Mutating a nanobody against a helix-turn-helix domain protein

The target was a helix-turn-helix domain protein, with the sequence: MAMGVHPLNKDKFYKAMNLYISGQVSQVKAAKIAGCSKPTFLKYANKIYGGEELPDNLWGKKND

The starting binder, a nanobody numbered sequentially along its chain, was: QVQLVESGGGLVQAGGSLRLSCAASGSISSYLLTGWYRQAPGKQRELVAAITSVGTIKYADSVKGRFTLSRDNAKNTVYLQMNSLKPEDTAVYYCNVYSRSSYWGQGTQVTVSS

In silico complex, binder last:
Amino acid sequence: MAMGVHPLNKDKFYKAMNLYISGQVSQVKAAKIAGCSKPTFLKYANKIYGGEELPDNLWGKKND
Amino acid sequence: QVQLVESGGGLVQAGGSLRLSCAASGSISSYLLTGWYRQAPGKQRELVAAITSVGTIKYADSVKGRFTLSRDNAKNTVYLQMNSLKPEDTAVYYCNVYSRSSYWGQGTQVTVSS
């Protein structure tokens, strides 16, 4: 992959996160909506609940 | 930019109660999460309680049954009612809102004496 990671779509990710934490979708379905694996989705859900910032490079390079 | 105003901290004896308040400048029902975190000296900051945009609440295991998070959407304020306080609850308590980034209050000290 050109950048070493799959950039996530920010809007899809937060749509999925909102559905997941509100109990509207399963972990598997939320990960599919977000466009990532279930372990990756859960890692970032745990960071959000932990009060941690998500890395900016999840969405792409800062200097595109 | 979100502004957060915290109040209600203080010194209390073990077994006592405190109520923390956090008023936000924006509509709190629109945030992904709104809630309280705490940090004791030498420890990592930890979640205490958070409420989602639809009203689902998550508590840390250590506070379940003793702390109650509530939200007043008309006042854009969240409350943390802390009952049966223990010395282990001593920490700086921070209000947090999360949308696509975290916004933190300045923190309020809660000290529980034995």

All structures and binding outcomes here came from prediction, and none was measured.

Step 1. Within the binder, the S101→R mutation in CDR3 increased the predicted affinity for the target. The serine had hydrogen-bonded to target E53, whereas the arginine only grazed it. Next door, binder R100 gained a backbone hydrogen bond to target Y14. Direct contacts did not clearly explain the gain, although a positive charge may have suited the acidic loop around E53. R101 was carried forward.

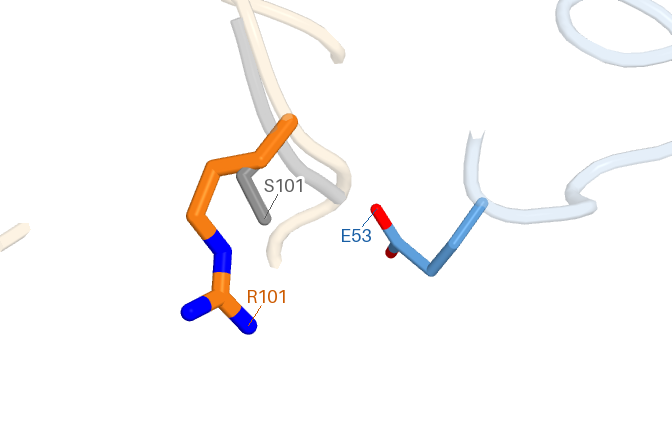
S101→R beside target E53, with the old side chain in gray, the new one in orange and target residues in blue. Only one of the repeated predictions is pictured each time, with dashes for its possible hydrogen bonds; a bond that most other predictions lack is treated as absent in the text.

Step 2. With L32→K in place in CDR1, the binder was predicted to underperform the current lead by a wide margin. The leucine had rested against target M17, N18, I21 and I48, a mostly nonpolar patch. With lysine, no reliable bound arrangement emerged. Burying a charge there without a partner was presumably too costly, and L32 stayed.

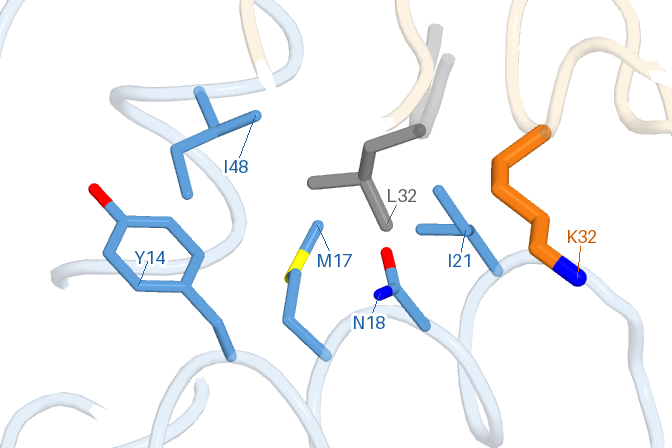
L32→K with target Y14, M17, N18, I21 and I48.

Step 3. S53→M, in CDR2, gave predicted binding probably indistinguishable from that of the current lead. The serine's hydrogen bond to target N18 disappeared, and methionine hardly reached that residue. The bond therefore seemed to contribute little, but with nothing gained, S53 was kept.

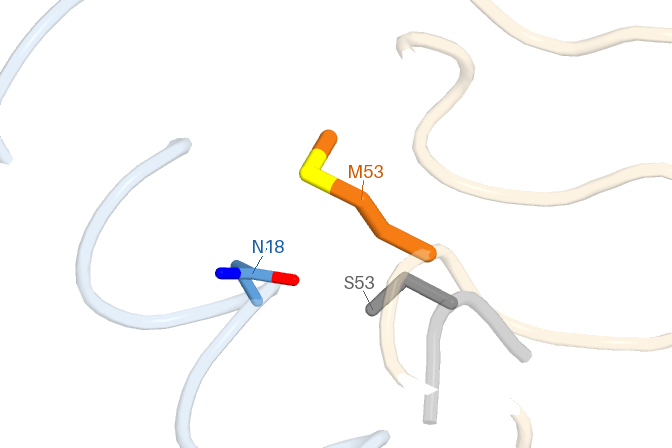
S53→M with target N18.

Step 4. Following R101→N in CDR3, the target was expected to be bound less well than by the current lead. Both side chains merely brushed target E53, and new contacts from binder R100 to target D11 and binder S102 to E53 did not compensate. Arginine had now outperformed both serine and asparagine, consistent with a longer-range benefit from its charge. It was retained.

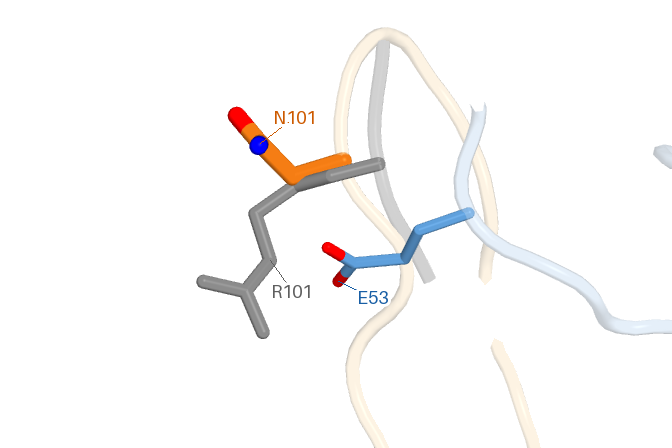
R101→N with target E53.

Step 5. The R100→E mutation in CDR3 left the binder's predicted affinity essentially unaltered. Arginine had formed a salt bridge with target D11, and glutamate formed one with target K10 instead. Both lay against target Y14 and made a backbone hydrogen bond to it. With opposite charges side by side, this part of the target apparently accommodated either sign. R100 stayed.

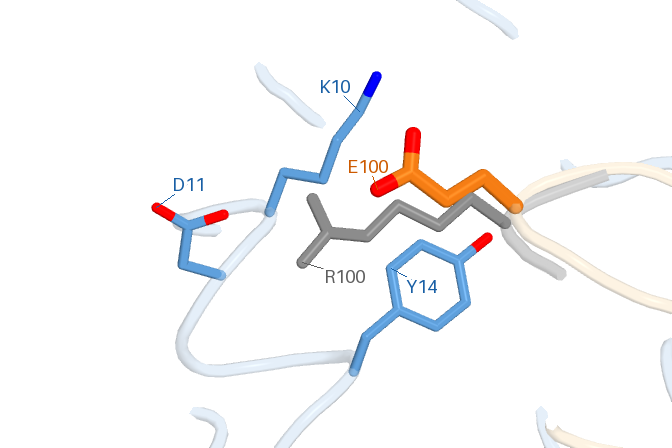
R100→E with target K10, D11 and Y14.

Step 6. With Y98→W in CDR3, the modelled binder appeared to fall short of the current lead. Tryptophan still touched target Y14 and I48 but lacked the tyrosine's hydrogen bond to Y14. Binder L32 also lost contact with target M17, I21 and I48, suggesting that the larger ring disturbed the packing nearby. The mutation was dropped.

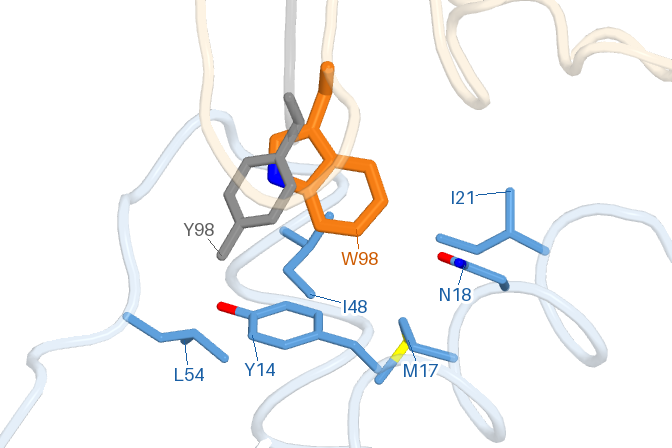
Y98→W with target Y14, M17, N18, I21, I48 and L54.

Step 7. S102→H, also in CDR3, was predicted to bind more tightly than the current lead. Serine had offered only a backbone hydrogen bond to target E53. Histidine kept it, nestled against target I48, G51, E52 and E53, and hydrogen-bonded to the backbone of I48 and E52. Its compact polar ring seemed well suited to this turn from helix into loop.

Elsewhere, binder Y37 gained a hydrogen bond to the backbone of target I48, and binder T52 reached target S22. These gains evidently outweighed binder L32 losing I48 and binder R100 approaching the like-charged target K10. H102 joined R101 in the lead.

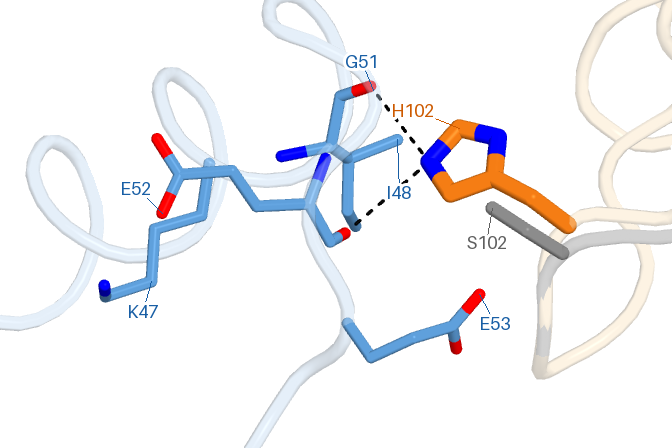
S102→H with target K47, I48, G51, E52 and E53.

Step 8. After L33→A in CDR1, the target was predicted to be held more weakly than by the current lead. Leucine had covered target I21 and Y49, while alanine made no lasting contact, and binder T52 lost target S22. A methyl group was probably too short to bury this hydrophobic surface, so L33 remained.

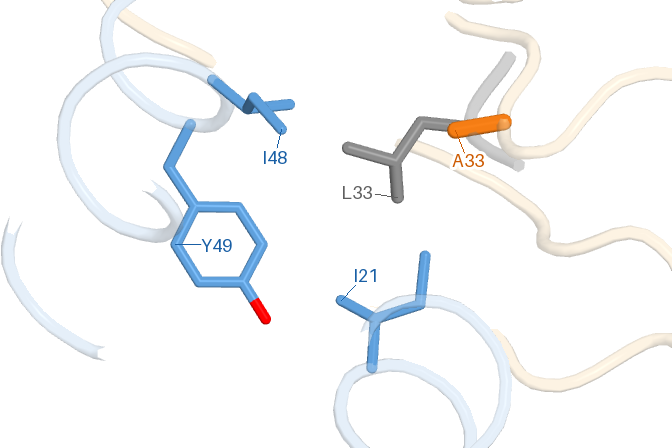
L33→A with target I21, I48 and Y49.

Step 9. In CDR2, V54→S made no appreciable difference to the computed affinity. Valine had leaned on target S22. Serine preserved that contact and added a hydrogen bond to the S22 backbone. The new bond may simply have replaced one to water, which would yield little net benefit. V54 was kept.

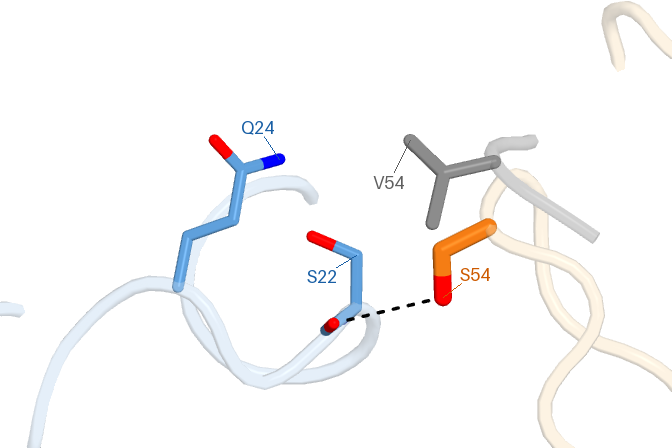
V54→S with target S22 and Q24.

Step 10. With T52→S in CDR2, the binder was predicted to outbind the current lead. Threonine had touched target I21 and S22, and serine touched only I21. However, binder T56 now settled against S22 and hydrogen-bonded to its backbone. Removing a methyl group may have let the loop sit more favorably, so that the benefit came through a neighbor. S52 was carried forward with R101 and H102.

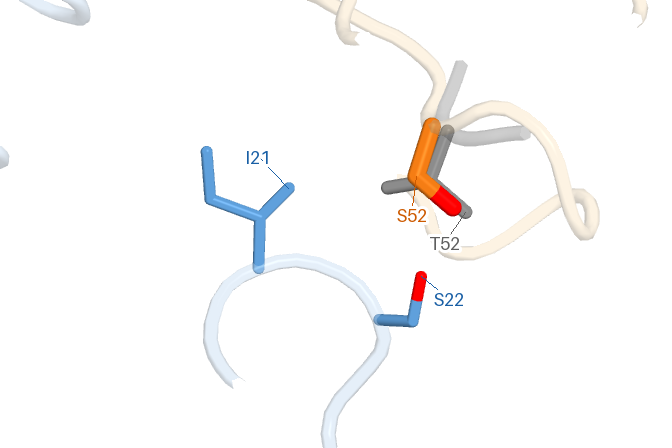
T52→S with target I21 and S22.

Step 11. H102→M, in CDR3, was predicted to bind far more loosely than the current lead. Methionine touched the same target residues, I48, G51, E52 and E53, and kept the backbone hydrogen bond to E53. It could not reproduce histidine's hydrogen bonds to the backbone of I48 and E52, and relieving the like-charge approach of binder R100 to target K10 did not make up for this. Filling the space was apparently insufficient without polar groups to satisfy the target's backbone. H102 stayed.

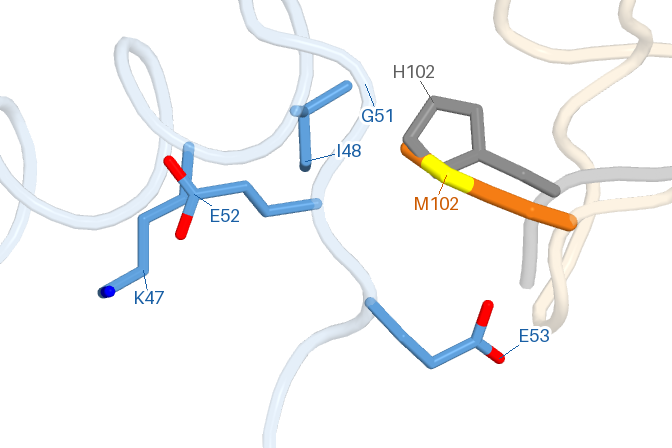
H102→M with target K47, I48, G51, E52 and E53.

Step 12. Following L32→I in CDR1, the target was expected to be bound about as well as by the current lead. Leucine, by now touching I48 again, had spanned target M17, N18, I21 and I48. Isoleucine kept N18 and I21 and traded the others for target Y14, while binder S52 reached target S22. Taken with the lysine result, this suggested that hydrophobic character mattered more than exact branching. L32 was retained.

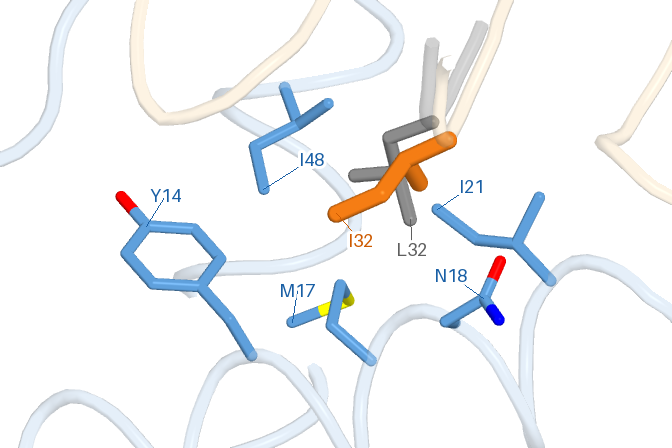
L32→I with target Y14, M17, N18, I21 and I48.

Step 13. The Y98→R mutation in CDR3 decreased the binder's predicted affinity. Like tyrosine, arginine hydrogen-bonded to target Y14 and touched Y14 and I48, so its own contacts did not explain the loss. Nearby, binder H102 lost target I48, binder L32 gained Y14, and binder R100 moved away from target K10. Since tryptophan had also fared worse, tyrosine's particular shape may have best supported the surrounding packing. Y98 stayed.

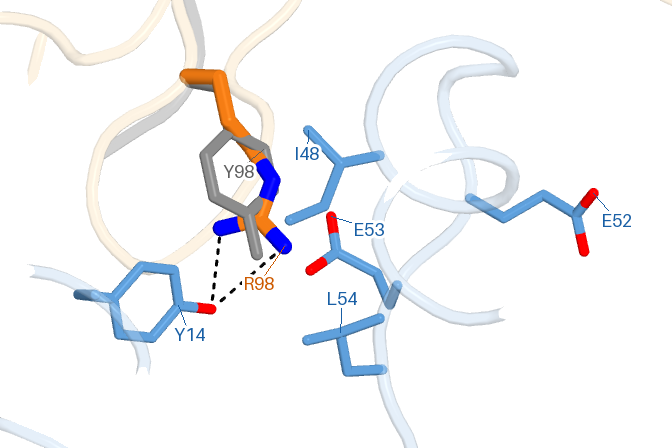
Y98→R with target Y14, I48, E52, E53 and L54.

Step 14. With R100→M in CDR3, the binder appeared in the prediction to match the current lead. Methionine still lay against target K10 and Y14. It gave up the salt bridge to target D11 and the backbone hydrogen bond to Y14, but also escaped the repulsion from K10. These effects may have cancelled, or each may have been small. The lead kept R100.

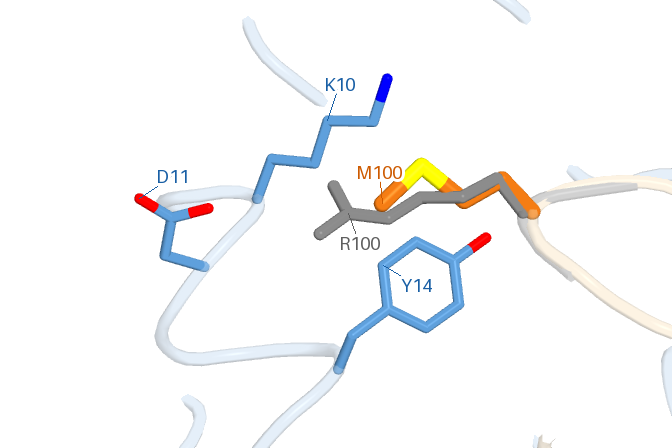
R100→M with target K10, D11 and Y14.

Step 15. L33→I, in CDR1, was probably no different from the current lead in modelled affinity. Isoleucine covered target I21 and Y49 as leucine had, and binder framework residue L47 also came against Y49. Set beside the alanine result, this pointed to a need for hydrophobic bulk in either shape. L33 was kept.

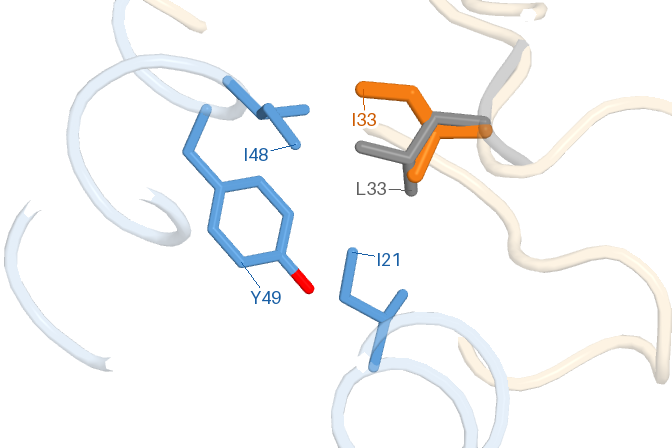
L33→I with target I21, I48 and Y49.

Step 16. After R100→K in CDR3, the target was predicted to be held about as firmly as by the current lead. Lysine preserved the contacts with target K10 and Y14 and the backbone hydrogen bond to Y14, without the D11 salt bridge or the close approach to K10's charge. Every residue tried here touched Y14, whatever its charge, so the salt bridge looked dispensable. R100 remained.

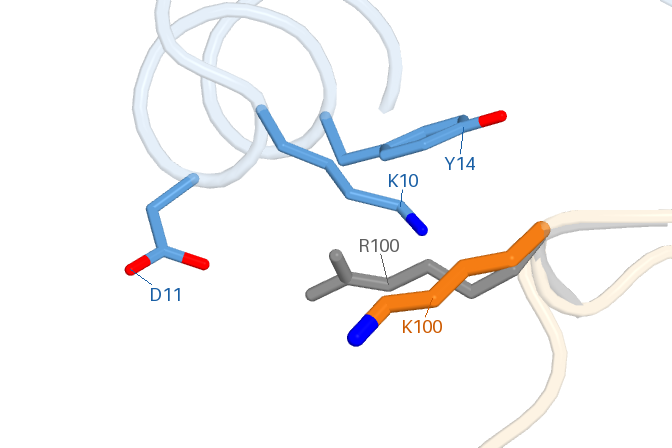
R100→K with target K10, D11 and Y14.

Step 17. The S53→R mutation in CDR2 did not noticeably alter the expected affinity. Arginine hydrogen-bonded to target N18, just as serine had. Methionine had done equally well without that bond, so the position seemed tolerant of both size and charge. S53 was left in place.

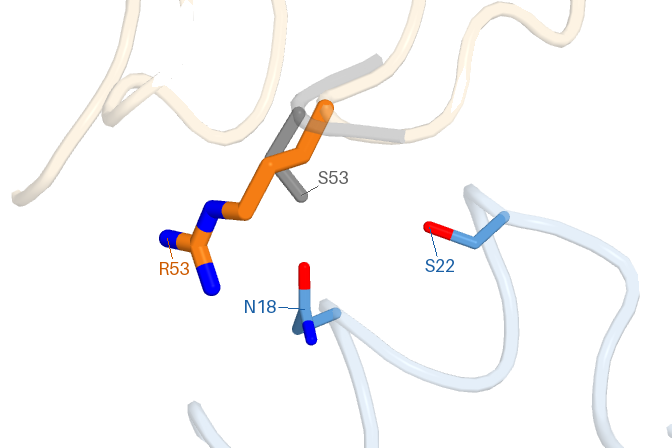
S53→R with target N18 and S22.

The best design overall carried T52→S + S101→R + S102→H. It was predicted to bind far better than the starting nanobody, with a confidently modelled interface. Its sequence was: QVQLVESGGGLVQAGGSLRLSCAASGSISSYLLTGWYRQAPGKQRELVAAISSVGTIKYADSVKGRFTLSRDNAKNTVYLQMNSLKPEDTAVYYCNVYSRRHYWGQGTQVTVSS

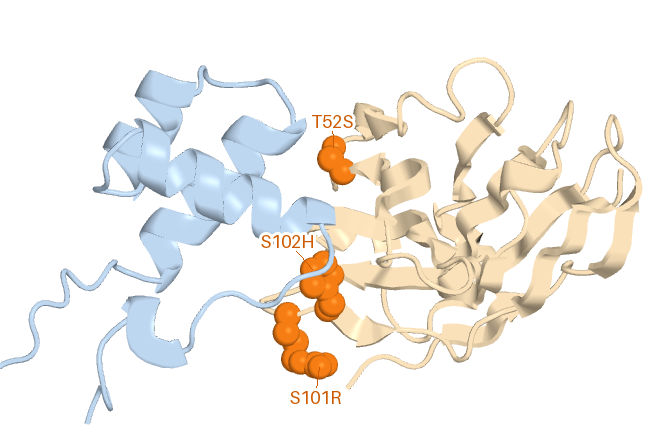
The final complex, with the target in pale blue, the binder in pale orange and the side chains that differ from the start as orange spheres.

The predictions favored a binder that covered the target's nonpolar helical surface and satisfied the backbone beside it. Binder positions 32 and 33 needed leucine or isoleucine, against target I21 and its neighbors, including Y49. Position 98 preferred tyrosine against target Y14 and I48, and position 102 preferred histidine, hydrogen-bonded to the backbone of target I48 and E52. Arginine was favored at 101, near the acidic loop, and a small serine at 52, with binder T56 reaching target S22. Framework residues Y37, around target I48 to G51, and W104, at G51, also formed part of the interface, as did K58 of CDR2 at target Y49, but none was varied. Binder positions 53, 54 and 100 tolerated every substitution tried.

Above all, the predictions argued against lysine at 32 and a nonpolar replacement such as methionine at 102. They also disfavored shrinking 33 to alanine, placing tryptophan or arginine at 98, and exchanging arginine for asparagine at 101.